How does a small helical protein grip a surface where greasy side chains sit among positive charges? The site on this cyanobacterial DUF4388 domain-containing protein mixes aliphatic and aromatic residues with arginines, lysines and glutamines, spread over helices and loops. A binder has to cover the nonpolar parts without leaving polar groups stranded.

Target: MKQENELPFGSDILADLQRGKLMIVNARKRNGLILYKDFHAEFAGPGSAVGGSFDMACQRVLPVGNFSLLEPESDEDRQKAYLIRRQWIRFTKQVTDEPQPIQRAQKILTQFEAFFDAQTVAQMPDEAFARLVGVLPQTVHMVRRSGGDSDGSRR

Starting binder, 82 residues long: MTEEEEEEEEEEFYKIVEIFDKILDVLEEELDEARANGGDEDAAALAVLIKAIEDILIDIQFLFFASYFTRLADREARRERQ

In silico complex, binder last:
Amino acid sequence: MKQENELPFGSDILADLQRGKLMIVNARKRNGLILYKDFHAEFAGPGSAVGGSFDMACQRVLPVGNFSLLEPESDEDRQKAYLIRRQWIRFTKQVTDEPQPIQRAQKILTQFEAFFDAQTVAQMPDEAFARLVGVLPQTVHMVRRSGGDSDGSRR
Amino acid sequence: MTEEEEEEEEEEFYKIVEIFDKILDVLEEELDEARANGGDEDAAALAVLIKAIEDILIDIQFLFFASYFTRLADREARRERQ
């Protein structure tokens, strides 16, 4: 099973990213990593490459779900991981094509809830979503509060 | 699902994603060329096509992961019952 190269518990993920170490988000778990950068964030979903020259400027990380990192064992592993990271970047970029901030916040929350579950998304801070799609954290907060209020009690 | 079936399903997924990503690379290069040469109508048509292919790829990715994680979770639940 490809999980035998899993990184040990307690690894300093941020330091490794800043050194340019290349790691892979486990493709066999419902998990991912939010990478905070200067003015935005990126989501690296299952199978994504993280680190390398792309992520040396990362300032903070947020593991999501059943998080697990692997070390690549071959050039093929690295190439596949870069391919998948690019697809997760496309995923969040397509949400930013929506011009209205409230609709961007609604869309990213809906997509993350569909991918993970409501409990996982509820534990993620507003700032993470805000940075992913270029909105204010208060916009995310408003959308989350309205969604909760609409749960069968609208007058 | 067996470990061999899981590996085959993963490999098929990566092949599909790789094909679509290569198509997008070609179209994105053609879009860049159209913009550099002032071909506004060609660039608009390429942008629409690129968007459609990206949407298909995102759907394929979500379909794969939604199904795959559910099957893996079901296998683990059966293992724990003995």
């Amino acid at each position: 099973m490809k999980q035998e190269n899993e990184l040990p518990f307690g690894s300093d993920i941020l330091a490794d990213l800043q050194r340019g170490k290349l790691m892979i988000v486990n493709a066999r778990k419902r998990n991912g990593l939010i990478l905070y950068k200067d003015f935005h964030a990126e989501f690296a979903g299952p199978g994504s490459a993280v680190g390398g020259s792309f992520d040396m400027a990362c300032q903070r990380v947020l593991p999501v779900g059943n998080f697990s990192l692997l070390e690549p064992e071959s050039d093929e592993d690295r190439q596949k991981a870069y391919l998948i990271r690019r697809q997760w970047i496309r995923f969040t970029k397509q949400v930013t094509d929506e011009p209205q901030p409230i609709q961007r916040a609604q869309k990213i929350l809906t997509q993350f809830e569909a991918f993970f579950d409501a409990q996982t998304v509820a534990q993620m801070p507003d700032e993470a979503f805000a940075r992913l799609v270029g909105v204010l954290p208060q916009t995310v907060h408003m959308v989350r509060r309205s969604g909760g209020d609409s749960d069968g009690s609208r007058r | 699902m067996t470990e061999e079936e899981e590996e085959e399903e993963e490999e098929e997924f990566y092949k599909i994603v790789e094909i679509f990503d290569k198509i997008l690379d070609v179209l994105e290069e053609e879009l860049d060329e159209a913009r550099a040469n002032g071909g506004d109508e060609d660039a608009a048509a390429l942008a629409v096509l690129i968007k459609a292919i990206e949407d298909i790829l995102i759907d394929i990715q979500f379909l794969f992961f939604a199904s795959y994680f559910t099957r893996l979770a079901d296998r683990e639940a059966r293992r724990e019952r003995q």

Structures and outcomes alike are computed, by comparing predicted interfaces, rather than measured. The binder meets the target with two helices. Each trial alters the best design so far, called the parent, and only a change that improves on it is carried forward.

Problem: What does A66L do on the binder's second helix?

Solution: The change is predicted to be neutral. Ala66 only grazes the target's Arg30, while the longer leucine reaches its Phe115. Meanwhile, binder Phe69 loses its packing against target Arg28, which may offset the new contact. The starting design remains the parent.

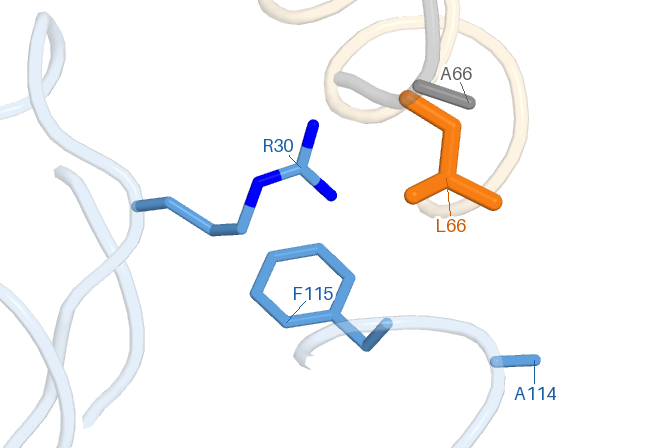
A66L near target Arg30, Ala114 and Phe115, with the old side chain gray, the new one orange and target residues blue. Throughout, dashed lines are the polar contacts of just the one model drawn; some don't hold up in repeat predictions, and the text doesn't count them.

Problem: How do E6K and F65I fare together?

Solution: The pair is predicted to be strongly deleterious, and the binder's placement becomes uncertain. In the parent, Glu6 forms a salt bridge with target Arg28, and Phe65 lies against target Pro46, Trp88 and Phe115. Lysine reverses a charge and isoleucine removes an aromatic ring. Either could be responsible, and neither is kept.

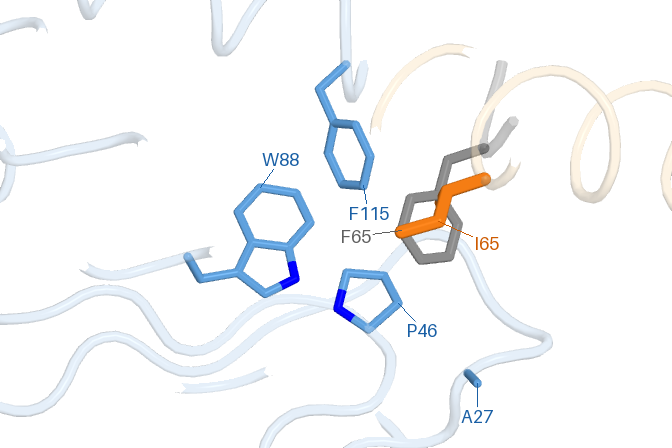
F65I with target Ala27, Pro46, Trp88 and Phe115.

Problem: What follows from Q61L, in the middle of the second helix?

Solution: This change is predicted to be beneficial. Both side chains rest on target Gln87 and Trp88, but leucine probably suits the tryptophan better because it buries no polar amide. Elsewhere, binder Asp55 gains a hydrogen bond to target Gln94, while Glu6 and Glu11 lose their salt bridges to the target. The Q61L design becomes the parent.

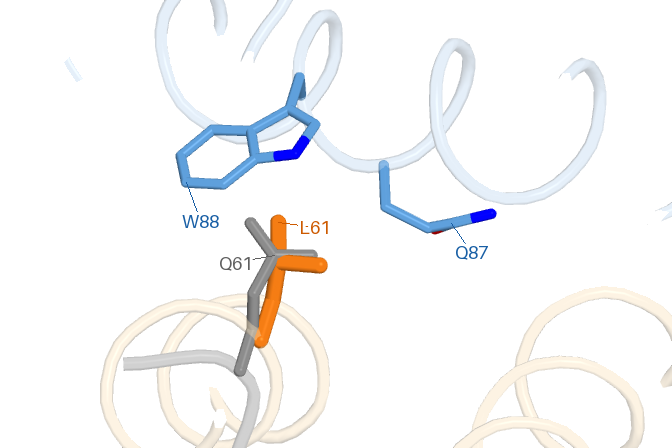
Q61L beside target Gln87 and Trp88.

Problem: Does the length of an acid matter in E28D, on the first helix?

Solution: Shortening it is predicted to be neutral. Binder Glu28 forms a salt bridge with target Arg90, whereas aspartate makes no lasting contact. The bridge seems dispensable, perhaps because the binder's Asp21 and Glu54 can serve the same arginine.

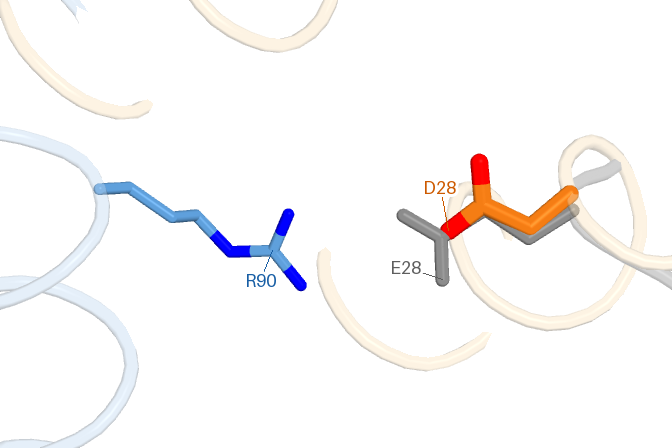
E28D near target Arg90.

Problem: What happens when L61I is combined with R71K?

Solution: Together they are predicted to be neutral. Ile61 sits against target Gln87 and Trp88 just as leucine does, and position 71 has no stable target contact with either basic residue. Binder Glu11 regains its bridge to target Lys80 but also nears target Glu76. Position 61 appears to accept either aliphatic shape.

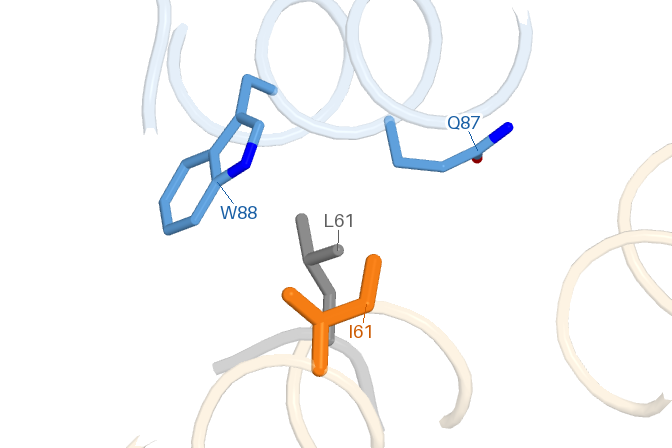
L61I beside target Gln87 and Trp88.

Problem: What does E54N, which trades an acid for an amide, do on the second helix?

Solution: The trade is predicted to be neutral. Glu54 forms a salt bridge with target Arg90, while asparagine packs against that arginine and hydrogen-bonds to its backbone. Binder Asp25 picks up a bridge to Arg90, plausibly replacing the lost one.

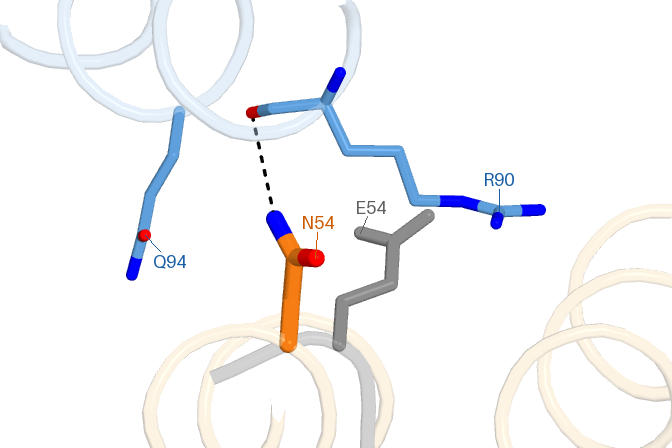
E54N with target Arg90 and Gln94.

Problem: How does moving a methyl branch with I58L affect the interface?

Solution: It is predicted to be neutral. Isoleucine and leucine both lie against target Arg90, Phe91 and Gln94. With the same size, chemistry and partners, there is little to separate them.

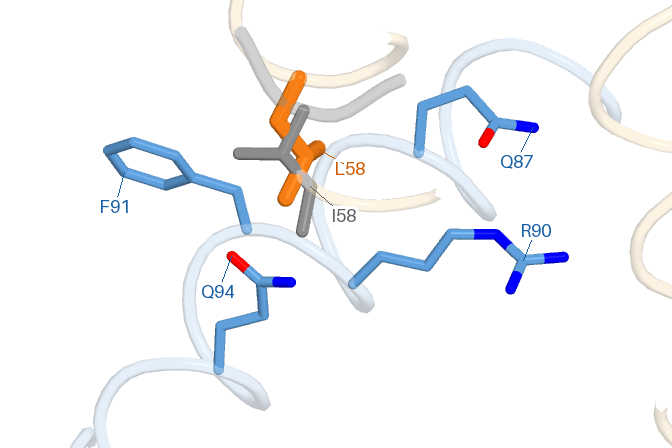
I58L among target Gln87, Arg90, Phe91 and Gln94.

Problem: What comes of F69M, where the second helix meets the target's loops?

Solution: A flexible chain in place of the ring is predicted to be neutral. Phe69 touches target Arg28, Lys29, Arg30, Pro46 and Phe115, and methionine retains only Lys29 and Arg30. Binder Phe65 gains a contact with target Ala27, but the contacts do not fully explain why the loss costs so little.

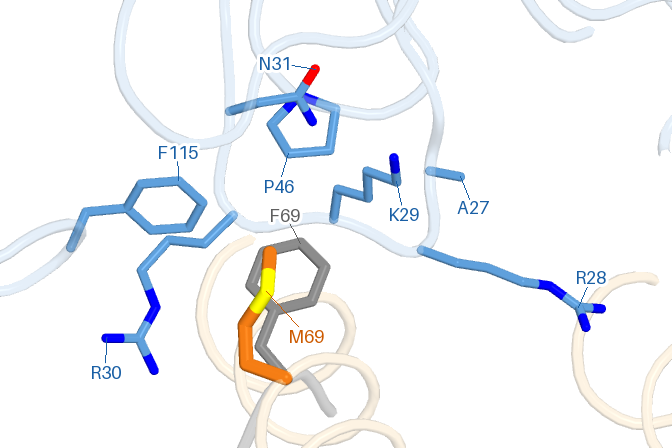
F69M with target loop residues Ala27 to Asn31, plus Pro46 and Phe115.

Problem: What is the effect of D21G on the first helix?

Solution: The change is predicted to be deleterious. Asp21 bridges to target Arg86 and Arg90, hydrogen-bonds to Gln87 and rests on Leu83. Glycine merely brushes Arg90, and binder Glu10 also loses its bridge to target Arg28. The lost network is a likely cause, and glycine may loosen the helix too. Asp21 stays.

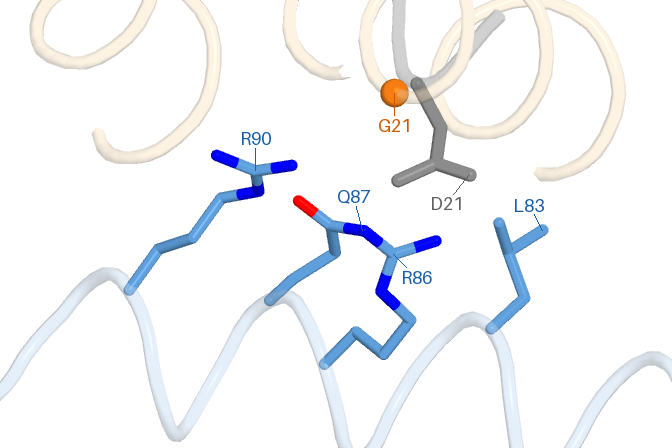
D21G facing target Leu83, Arg86, Gln87 and Arg90.

Problem: How does a polar ring fare in F69H?

Solution: Histidine is predicted to be neutral. It keeps the phenylalanine's packing against target Arg28, Lys29, Arg30 and Pro46, but loses Phe115. In exchange, it hydrogen-bonds to the backbone of target Ala27 and Lys29. Loops can leave backbone groups free, which may let a polar ring make up for lost nonpolar contact.

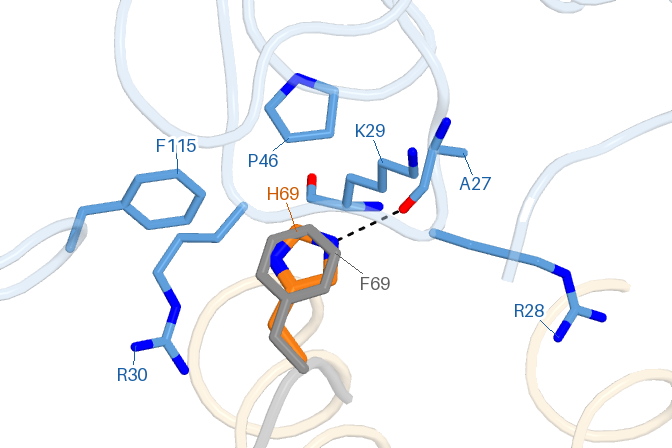
F69H with target Ala27, Arg28, Lys29, Arg30, Pro46 and Phe115.

Problem: What happens when D21N removes the charge at position 21?

Solution: This is predicted to be neutral. Asparagine gives up the salt bridges, yet still rests on target Leu83 and hydrogen-bonds to Gln87 and Arg90. Set beside the glycine result, this suggests that a compact polar side chain matters more here than the charge itself.

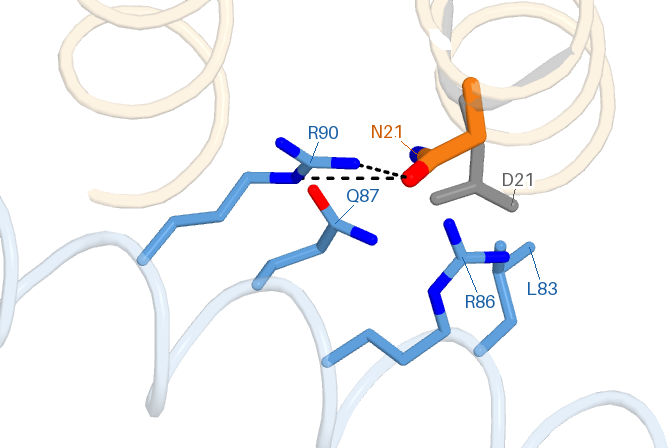
D21N facing target Leu83, Arg86, Gln87 and Arg90.

Problem: What do E18L and A66L, one on each helix, do as a pair?

Solution: The pair is predicted to be beneficial. Glu18 only skims target Leu83, whereas Leu18 packs against it, and Leu66 settles onto target Phe115. Binder Asp25 and Glu11 also gain salt bridges to the target. A66L alone was neutral on an earlier parent, which hints at Leu18 or the combination, but E18L is untested alone. Both changes enter the parent.

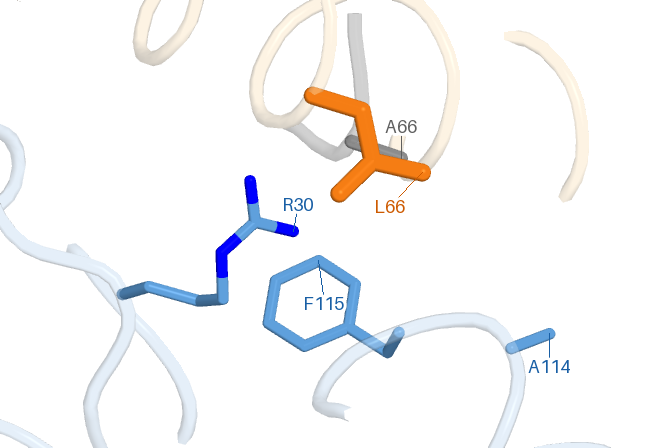
A66L, one of the two changes, near target Arg30, Ala114 and Phe115.

Problem: How does E28I, a nonpolar swap on the first helix, turn out?

Solution: It is predicted to be neutral. The glutamate's bridge to target Arg90 disappears, and isoleucine hardly reaches that residue. As with aspartate at this position, the design seems able to spare the bridge.

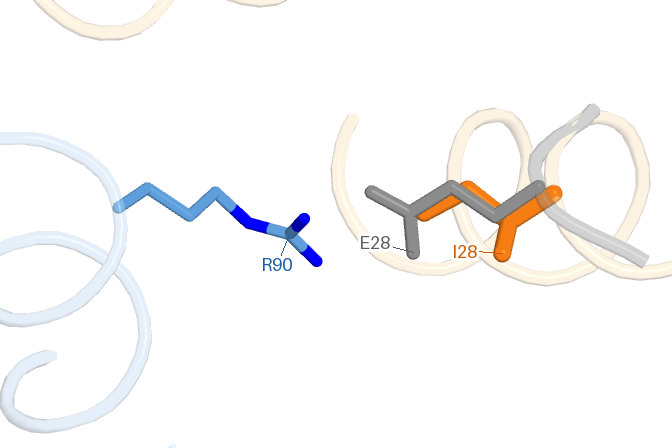
E28I near target Arg90.

Problem: What does the charge reversal K51D do on the second helix?

Solution: The reversal is predicted to be neutral. Binder Lys51 sits near target Lys107, while Asp51 sits near target Asp97 and makes a backbone hydrogen bond with target Gln94. One like-charge pairing replaces another, which may explain the draw.

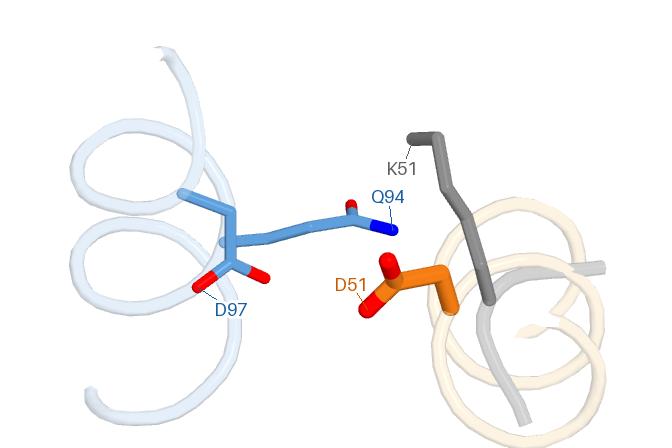
K51D with target Gln94 and Asp97.

Problem: What difference does a hydroxyl group make in F62Y?

Solution: It is predicted to be deleterious. Phe62 nestles against target Trp88, Phe91 and Phe115. Tyrosine keeps both phenylalanines and adds Ala114, but loses Trp88 and finds no hydrogen bond with the target. Other contacts rearrange too, but an unsatisfied hydroxyl in this aromatic patch is a plausible cause. Phe62 remains.

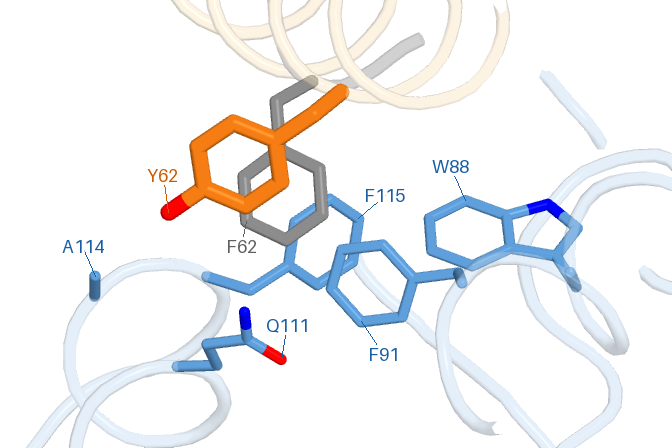
F62Y among target Trp88, Phe91, Gln111, Ala114 and Phe115.

Problem: How does position 54 respond to E54I?

Solution: Isoleucine is predicted to be beneficial. In this parent, Glu54 lies near target Asp97 and no longer bridges to Arg90. Ile54 removes that like-charge pairing and packs against target Arg90 and Gln94. Asparagine also removed the charge and was neutral, though on an earlier parent, so nonpolar contact with these long side chains may contribute. E54I is carried forward.

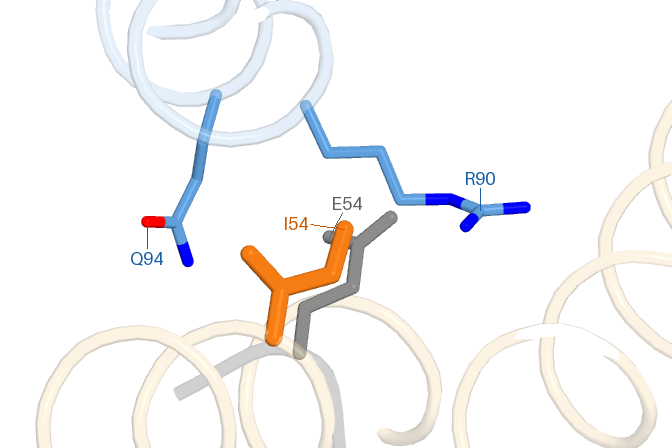
E54I with target Arg90 and Gln94.

Problem: What results from making K51H and F69W together?

Solution: The combination is predicted to be neutral. His51 escapes the lysine's like-charge pairing with target Lys107, packs against target Gln94 and Asp97, and hydrogen-bonds to the latter. Trp69 keeps the phenylalanine's partners and adds a hydrogen bond to the backbone of target Ala27. However, binder Phe62 lets go of target Ala114, and Leu66 of Phe115, possibly cancelling the gains.

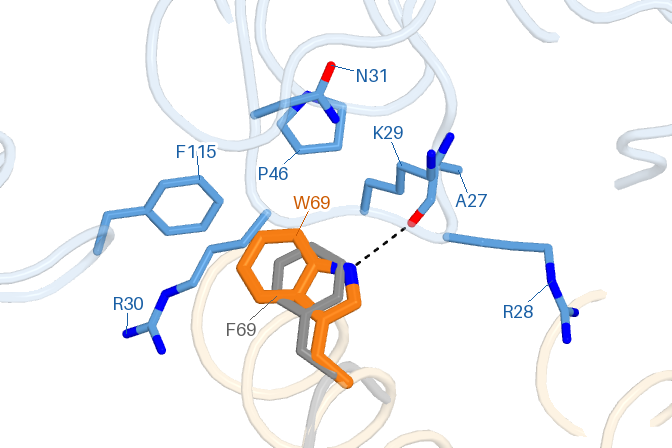
F69W with target loop residues Ala27 to Asn31, plus Pro46 and Phe115.

Problem: What does an amide do at position 58, with I58Q?

Solution: The change is predicted to be beneficial. Ile58 by now packs only against target Phe91. Glutamine lies along target Arg90 and Gln94 and hydrogen-bonds to the latter, which neither isoleucine nor leucine can do with its side chain. The binder also shifts on the target, with its Glu6 bridging to Arg28 and its Glu10 to Lys80, so the gain may not be purely local. This design becomes the parent.

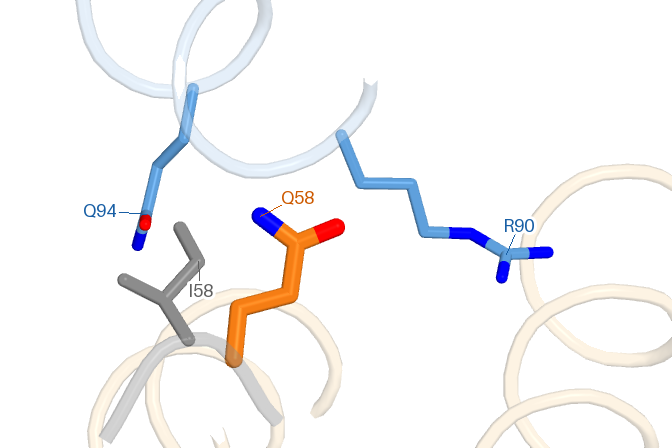
I58Q with target Arg90 and Gln94, the old binder laid onto the new pose.

Problem: How does the smaller side chain of L24V fare on the first helix?

Solution: Valine is predicted to be neutral. It rests on target Arg90 as leucine does, so the extra carbon appears unnecessary. Binder Asp21 gains packing with target Gln87, while Gln58 loses packing with target Gln94. Leu24 stays.

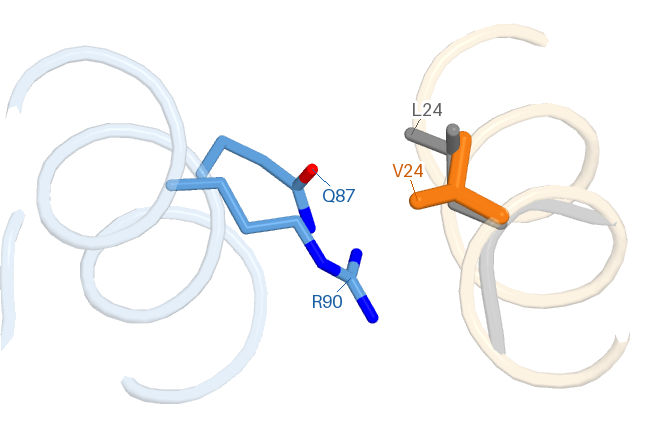
L24V near target Gln87 and Arg90.

The best design overall carries Q61L, E18L, A66L, E54I and I58Q. It is predicted to be a large improvement on the start, with a confidently modelled interface.

Final binder: MTEEEEEEEEEEFYKIVLIFDKILDVLEEELDEARANGGDEDAAALAVLIKAIIDILQDILFLFFLSYFTRLADREARRERQ

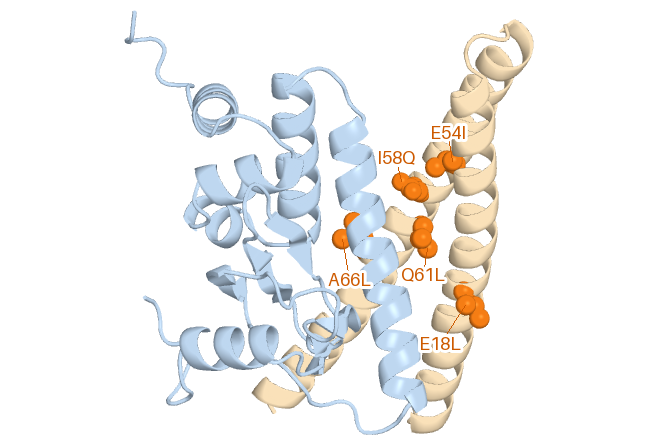
The final complex, with the target pale blue, the binder pale orange and side chains that differ from the start as orange spheres.

So what does this target want? The predictions favor a nonpolar core on the binder's second helix, where Leu61, Phe62, Phe65 and Leu66 together cover target Trp88, Phe91, Ala114 and Phe115. Position 61 does well with an aliphatic side chain, and position 62 prefers phenylalanine to tyrosine. On the first helix, Phe13, Tyr14, Val17 and Leu18 extend the cover over target Leu83 and Ile84, although only position 18 was varied.

Around target Arg90 and Gln94, the predictions favor a mixture: a compact polar residue such as aspartate or asparagine at binder position 21, isoleucine at 54, and a hydrogen-bonding glutamine at 58. Binder positions 28, 51 and 69 look forgiving, and 24 accepts either leucine or valine.

The things to avoid, on this computed evidence, are glycine at 21, a hydroxyl on the ring at 62, an acid at 54 when it lies near target Asp97, and the combination of lysine at 6 with isoleucine at 65.